# Nanobody edits against an archaeal OB domain-containing protein

The target is an OB domain-containing protein from Archaea: MPEVKQRTNSPNENRTKSILAAMRDGPKTNDETAPRQKVSELVPGKVVQRLELVVLRRYPRRLVNSKSYTGPIAAACGKDETGIVGIVLWADDVTKVRSGDIIRIENGWCRRRDGQLVVSTGRCGTVTVLDR

The starting nanobody, numbered sequentially along its chain, is: QVQLQESGGGLVQPGGSLRLSCAASGFTFSDYRMSWVRQAPGEGREWVSDISQDEDMQFYADSVKGRFTIARDNVKNTLYLLMDSLKSDDTAVYYCARAKGEFFFLFGGYDHWGQGTQVTVSS

A model of the two together, with the target as the first chain:
């Protein structure tokens, strides 16, 4: 199961945010992002740095009750020019993402579940709707 | 042979409660995630709730959250659905189903179903 946790001020998270903040305070002339990955290039168990997908279908939400997470979850499927991948949406992202959206996942994770490739934000990643 | 047999349905007034049971045999019950699915007259099947193999995760449809509780007893090989605050919209045949996948809503189908038990909520 991907980890989706309440945002906290853990020592590792604070240190990472401090490093990222320092890097972002540098000179800005253009937005610079990690190279876009393609679905065909994803490796289970590795970080998904930047992935852009068309959401083909967003499935109805379900409400989860567990020790590590209580709240909404939804499945979706999305594609790029190289393939189709499953998407797991958590918390507020469930309402943010709709069928037909173009989305970007940054700093997420990728795993194989029941023979299918699945991506999600996890606790550190983000989903951004680029176009509706 | 895999068998799933539901019981505990019946006629109940709105606001009432029922406990459904599903006796499982013919497989290692604790190896499988289990689900309740219902079907109202003239409608398609509606997923109600899932529970993980070791009981540590429960999933509910919006329509039943806070009113229904799924549970399992892996010693007695029995799945339960505790239904409180019943409404007429809950009238349906309730099926016990054995799930095939790790993520029920993403990749799941059900490879075995019970015969169903009728729940009728009427004044």
């Amino acid at each position: 199961m991907p980890e989706v946790k309440q945002r906290t001020n853990s020592p590792n998270e604070n240190r990472t945010k401090s490093i990222l903040a320092a890097m972002r305070d540098g000179p800005k002339t253009n937005d610079e992002t990690a190279p876009r990955q393609k679905v065909s290039e994803l490796v289970p168990g590795k970080v998904v740095q930047r992935l852009e997908l068309v959401v083909l279908r967003r499935y109805p939400r379900r409400l989860v009750n567990s020790k590590s997470y209580t709240g909404p979850i939804a499945a979706a499927c999305g594609k790029d020019e190289t393939g189709i991948v499953g998407i797991v949406l958590w918390a507020d992202d469930v309402t943010k993402v709709r069928s037909g959206d173009i989305i970007r996942i940054e700093n997420g994770w990728c795993r194989r579940r029941d023979g299918q490739l699945v991506v999600s934000t996890g606790r550190c990643g983000t989903v951004t709707v680029l176009d509706r | 042979q895999v068998q799933l047999q539901e019981s505990g349905g019946g006629l109940v007034q709105p606001g009432g409660s029922l406990r459904l049971s599903c006796a499982a045999s013919g497989f290692t019950f604790s190896d499988y995630r289990m689900s309740w699915v219902r079907q109202a007259p003239g409608e398609g099947r509606e997923w109600v709730s899932d529970i993980s193999q070791d009981e540590d995760m429960q999933f509910y449809a919006d329509s039943v959250k806070g009113r229904f509780t799924i549970a399992r007893d892996n010693v007695k090989n029995t799945l339960y659905l505790l239904m409180d605050s019943l409404k007429s919209d809950d009238t349906a045949v309730y099926y016990c189903a054995r799930a095939k996948g790790e993520f029920f809503f993403l990749f799941g189908g059900y490879d075995h179903w019970g015969q169903g038990t009728q729940v009728t909520v009427s004044s």

All structures and binding effects here are computed predictions that only experiments could confirm.

## The CDR3 loop

What happens when F104Y adds a hydroxyl to a ring in the binder's CDR3?

The edit is expected to make little difference and is not kept. F104 only grazes target R62, and in a shifted pose Y104 only grazes target D114. Binder F59 gains packing on target I73, while binder D50 loses its salt bridge to R62.

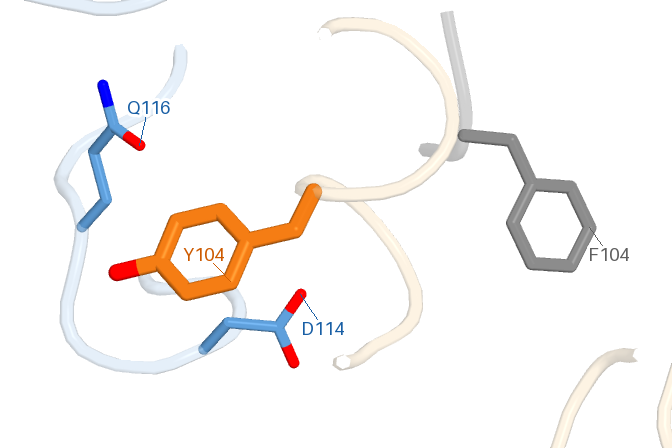
F104Y near target D114 and Q116, with the old binder overlaid on the new pose, the old side chain gray, the new one orange and the target blue. The close-ups each come from a single predicted structure, whose polar contacts are dashed; the description keeps to bonds found in a majority of the models.

And if F104Q replaces that ring with a polar amide?

Again the expected effect is neutral, so the start remains the running best. Q104 makes no lasting target contact, and the pose shifts with the same gain at binder F59 and loss at D50. The ring at 104 seems to contribute little.

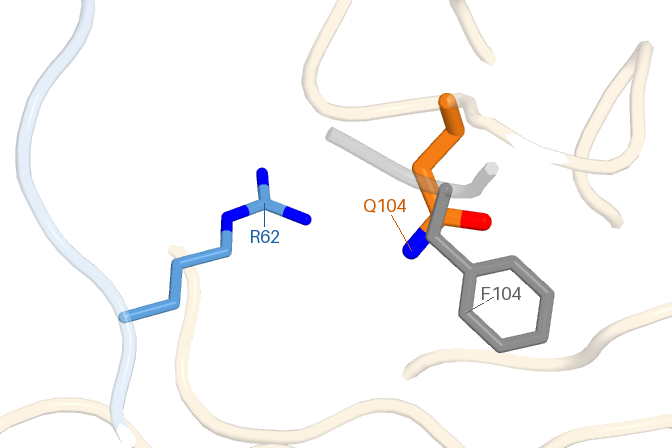
F104Q beside target R62.

How does the loop respond to L106P?

This step is expected to hurt badly and is dropped. L106 rests against target A75, whereas the proline variant has no reliable pose. Proline shortens the side chain's reach and restricts the backbone, and either could upset the fit.

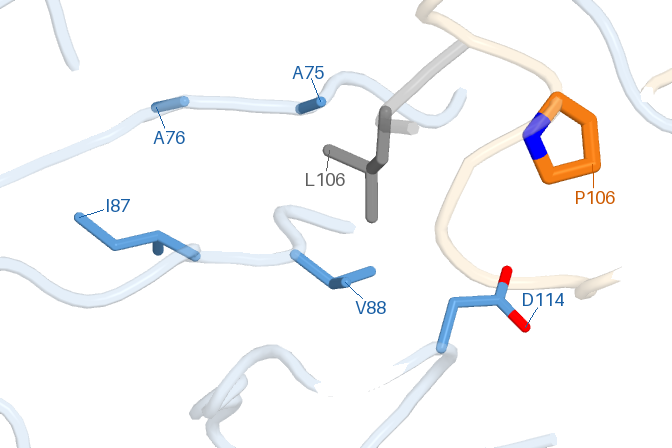
L106P overlaid on the earlier pose, near target A75, A76, I87 and V88.

What does F105L do one position earlier?

No real change is expected, and F105 stays. The phenylalanine lies against target R62 and I73, while leucine, in a shifted pose, meets target I73 and V88. One set of greasy contacts apparently substitutes for another.

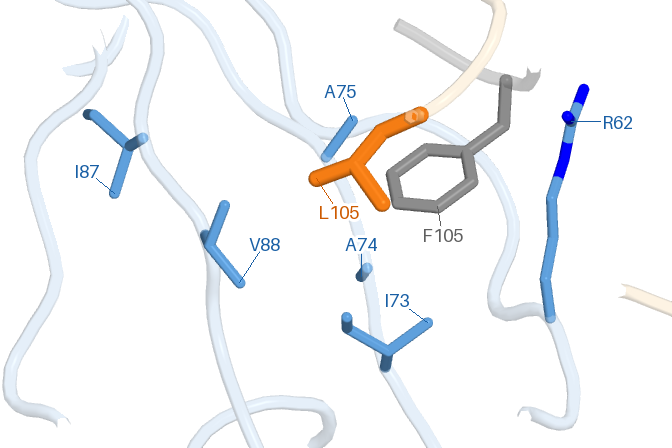
F105L among target R62, I73, A75 and V88.

What comes of F107I, which trades another CDR3 ring for a branched side chain?

It is expected to help, and the variant becomes the running best. F107 leans on target Q116 and V118, but the pose moves and I107 settles against target Y59. Binder F105 also loses its packing on target R62. The smaller hydrophobic residue may let the loop seat more comfortably.

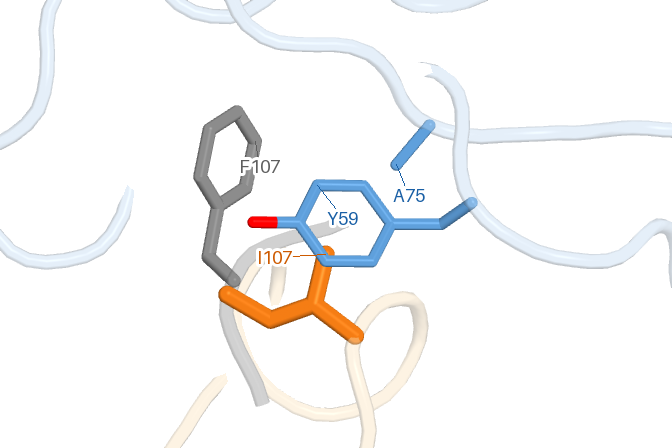
F107I near target Y59 and A75, with the old binder overlaid on the new pose.

## The edge of CDR2 and the start of CDR3

What if D50E lengthens an acidic side chain in CDR2?

Predicted binding stays about level, so the edit is left out. D50 forms a salt bridge with target R62, which E50 merely brushes, and binder E102 stops packing on target R113. Neither contact looks essential.

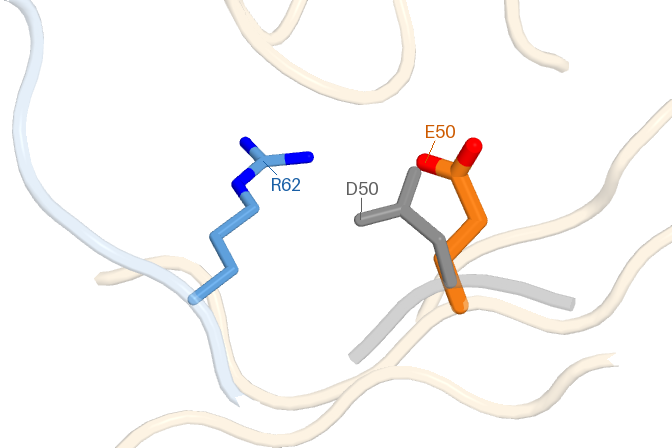
D50E beside target R62.

How does A99P, at the base of CDR3, fare?

The proline is expected to help and joins the running best. Neither residue holds a steady target contact, and the design loses both the salt bridge from binder D50 to target R62 and the packing of binder E102 on target R113. The contacts do not explain the gain, though proline might stiffen the loop in a useful shape.

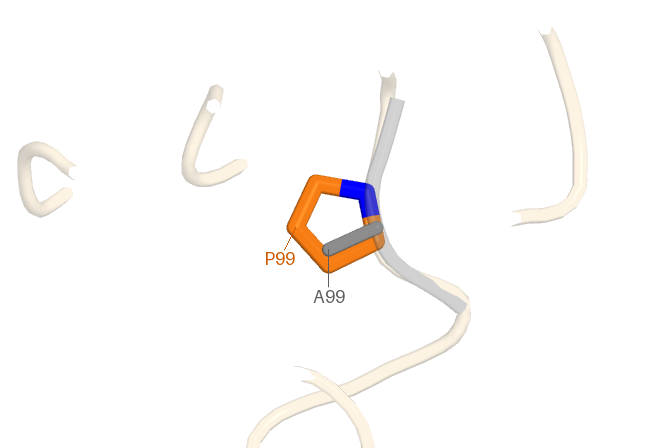
A99P, with no target residue close enough to be drawn.

What follows from making G101Y/E102D together in CDR3?

The pair is expected to hurt a great deal and is discarded. Y101 presses on target D114, which glycine hardly reaches. D102 retains the backbone hydrogen bond of E102 to D114 but puts its own negative charge near that aspartate.

The pose shifts, with binder F103 leaving target A75 and G86, and binder F104 losing its backbone bond to D114. New contacts from binder D50 and F105 to target R62, and from F104 to target V118, do not compensate. Bulk, repulsion or both could be responsible.

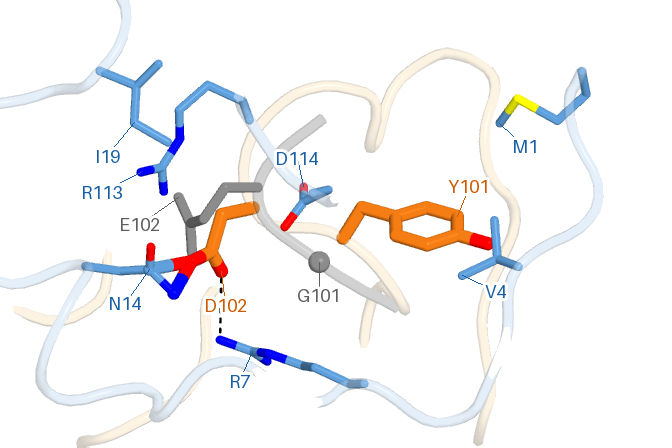
G101Y/E102D near target I19, R113 and D114, with the old binder overlaid on the new pose.

## CDR2 beside target S66

What does M57N change by putting a short polar residue in CDR2?

It is expected to hurt, so methionine stays. Both residues lie against target S66, and asparagine adds a hydrogen bond to it. That bond may not repay the cost of shedding water or losing a longer side chain.

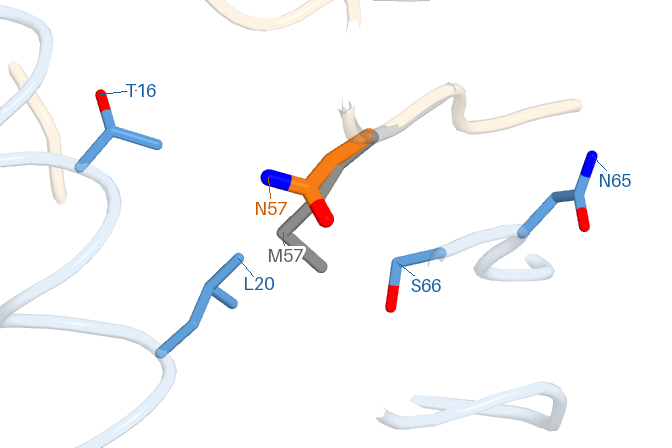
M57N near target L20, N65 and S66, with the old binder overlaid on the new pose.

And M57E at the same position?

This edit is expected to help and is carried forward. Glutamate preserves the packing on target S66, while neighboring binder D56 now touches target K67 and hydrogen bonds to its backbone. A side chain about as long as methionine, with a negative charge in the vicinity of a lysine, plausibly suits this target loop.

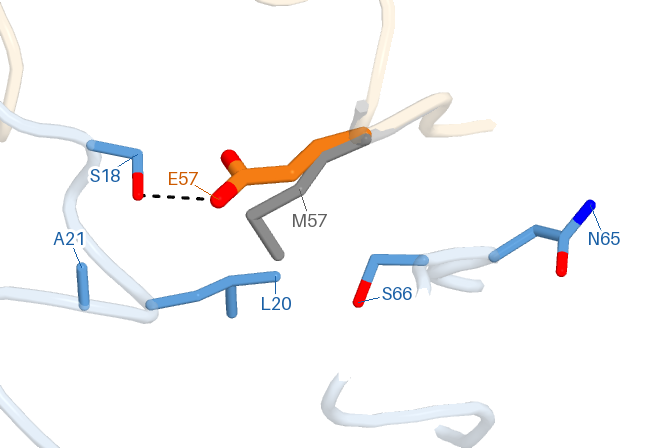
M57E near target S18, L20 and S66, with the old binder overlaid on the new pose.

## Across CDR3 and CDR2

What is the effect of F104L/G109I in CDR3?

Together the edits are expected to help, giving a new running best. Like the phenylalanine it replaces, L104 sits against target D114 and makes a backbone hydrogen bond to it. Position 109 has no stable target contact before or after. The contacts leave the gain unexplained, and neither edit can be credited alone.

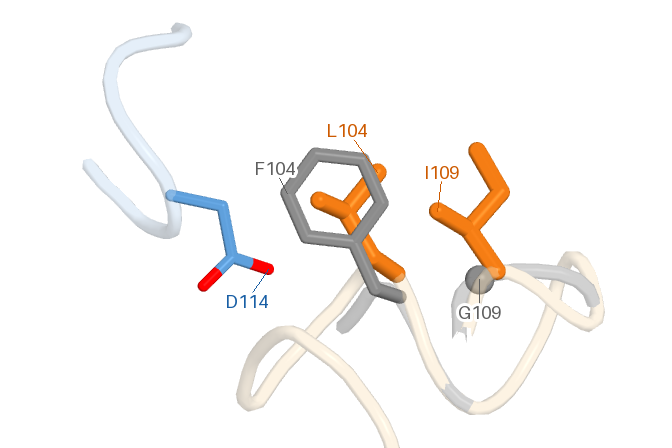
F104L/G109I with target D114.

Does it matter when I107L moves the side chain's branch point?

The swap is expected to be neutral, and I107 is retained. Both residues rest on target Y59, which seems to accept either shape of medium-sized aliphatic side chain.

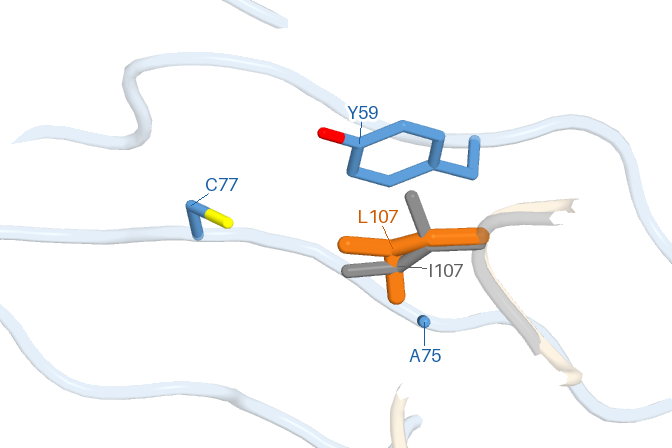
I107L near target Y59, A75 and C77.

What if E57V/E102K removes an acid from each of the two loops?

The combination is expected to hurt and is set aside. In the running best, E57 hydrogen bonds to target S18 and lies against target L20 and S66. Valine keeps only S66, and binder D56 loses its hold on target S66 and K67.

K102 preserves the backbone bond to target D114 and, along with binder F103, gains packing on target R113. The CDR2 losses are a plausible cause, although this step cannot separate the two edits.

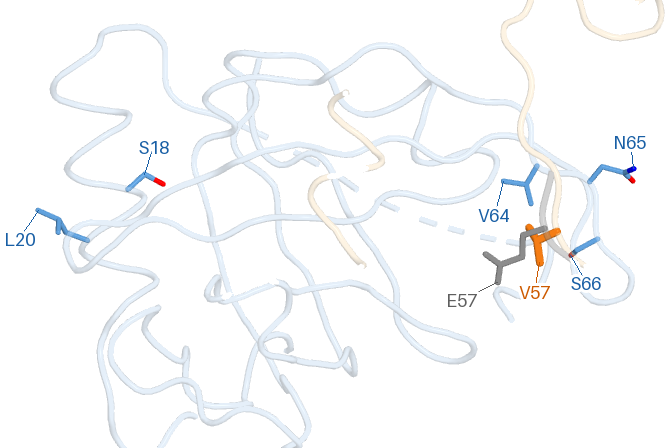
E57V among target S18, L20, V64 and S66.

How does F105K, a positive charge in CDR3, play out?

Lysine is expected to hurt severely, and F105 remains. The backbone hydrogen bond to target R62 survives, but the packing on target I19 disappears and the new charge sits close to that arginine. Binder D56 also lets go of target S66 and K67. Lost hydrophobic contact and repulsion probably outweigh a new salt bridge from binder E102 to target R113.

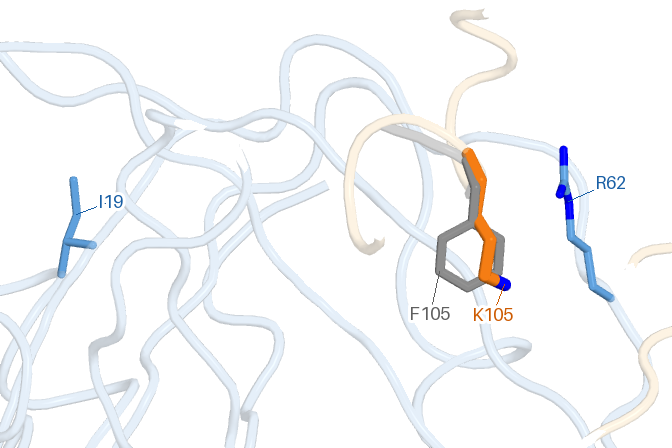
F105K beside target I19 and R62.

What happens when L106W enlarges the next side chain?

This step is expected to hurt greatly and is not kept. Tryptophan maintains leucine's contacts with target I73 and A75, adding target A74 and a backbone hydrogen bond to target R62. However, binder F103 comes off target V88, and binder L104 loses both its bond and its packing with target D114. The large ring seems to displace its neighbors.

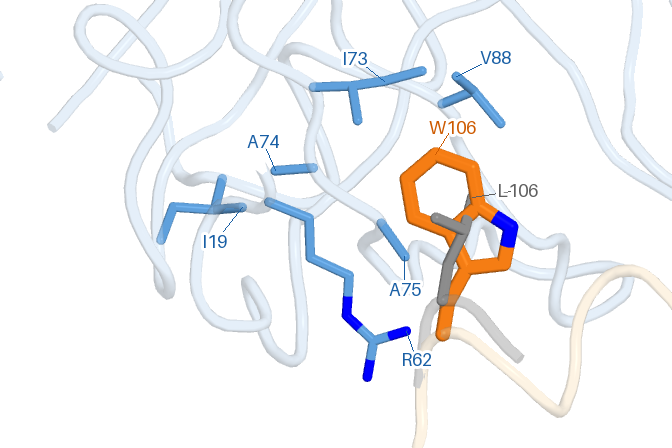
L106W among target R62, I73, A74, A75 and V88.

What about a single ring there, with L106F?

Phenylalanine is also expected to hurt, though less, so leucine stays. It still meets target I73 and A75 and adds the backbone bond to target R62. These contacts do not account for the setback, but the trend from leucine to phenylalanine to tryptophan suggests limited room.

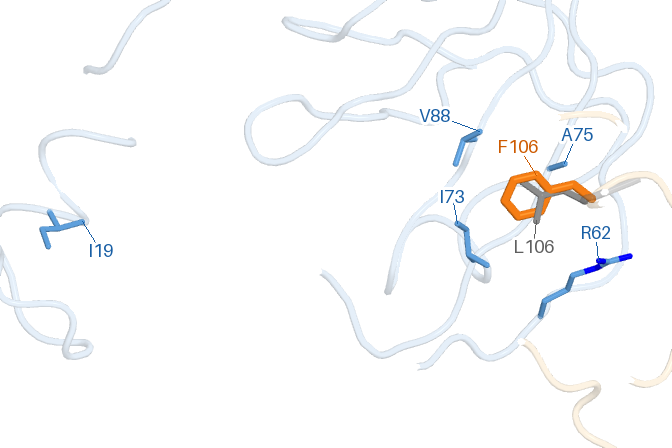
L106F among target R62, I73, A75 and V88.

How does CDR3 take a proline through E102P?

The edit is expected to hurt sharply and is dropped. E102 makes a backbone hydrogen bond to target D114, which P102 scarcely contacts. Binder D56, F103 and L106 also lose their packing on target S66, Q116 and I73, respectively. Proline lacks a backbone NH and constrains the chain, which may prevent the bonding geometry needed here.

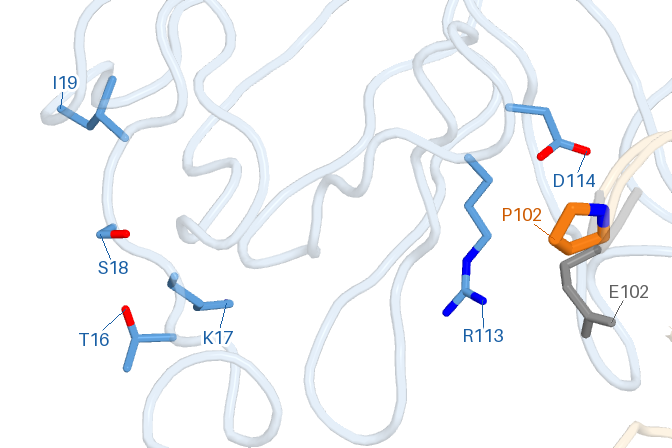
E102P near target I19, R113 and D114.

What results from E57V/G101S, spanning CDR2 and CDR3?

The pair is expected to hurt by a wide margin, and the running best stands. Valine again keeps target S66 but gives up target S18 and L20, and binder D56 loses target S66 and K67. S101 nestles against target D114, which glycine only skims. Both steps that replace G101 fare very poorly, hinting that its small size or flexibility matters, but neither changes it alone.

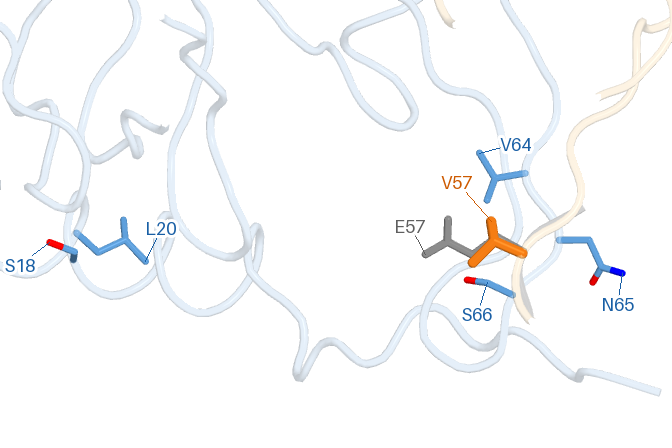
E57V near target S18, L20, N65 and S66.

## What this target wants from a binder

The best design overall carries M57E/A99P/F104L/F107I/G109I. It has a confidently modelled interface and is predicted to bind far better than the start.

Its sequence is: QVQLQESGGGLVQPGGSLRLSCAASGFTFSDYRMSWVRQAPGEGREWVSDISQDEDEQFYADSVKGRFTIARDNVKNTLYLLMDSLKSDDTAVYYCARPKGEFLFLIGIYDHWGQGTQVTVSS

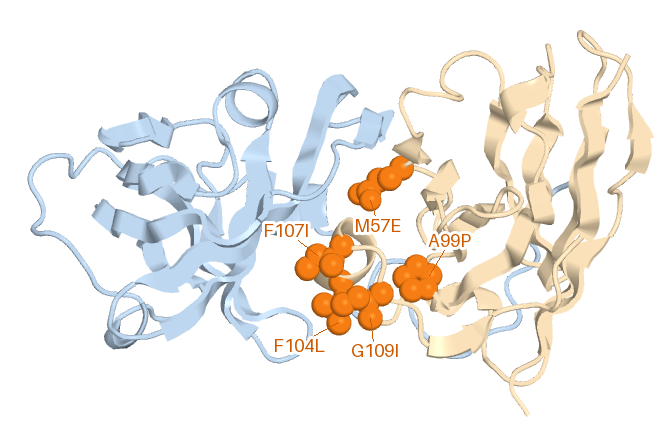
The whole final complex, with the target pale blue, the binder pale orange and side chains that differ from the start as orange spheres.

The predictions favor a hydrophobic CDR3 spread over the target's strands and nearby residues. Binder F103 covers target A75, G86, V88, Q116 and V118, while binder F105 meets target I19, L106 meets I73 and A75, and I107 meets Y59. Leucine is the best residue tried at 106, and isoleucine or leucine suits 107. Position 105 takes phenylalanine or, at least in the starting design, leucine. Backbone hydrogen bonds tie binder residues 102 to 104 to target D114. Proline at 99 and the L104 and I109 pair are also favored, perhaps through loop shape.

Alongside, binder Q58 and Y60 pair backbone to backbone with target N65 and L63, binder F59 covers target L20, V64 and I73, and binder D62 forms a salt bridge with target R61, though no step tests these positions. Glutamate is the favored residue at binder 57, reaching target S18, L20 and S66 while binder D56 engages target K67.

The predictions argue against proline at binder 102 or 106, aromatic bulk at 106, positive charge at 105 and asparagine at 57. More tentatively, they discourage valine at 57 and replacing G101. An extra contact is no guarantee of better predicted binding, especially when neighboring residues lose theirs.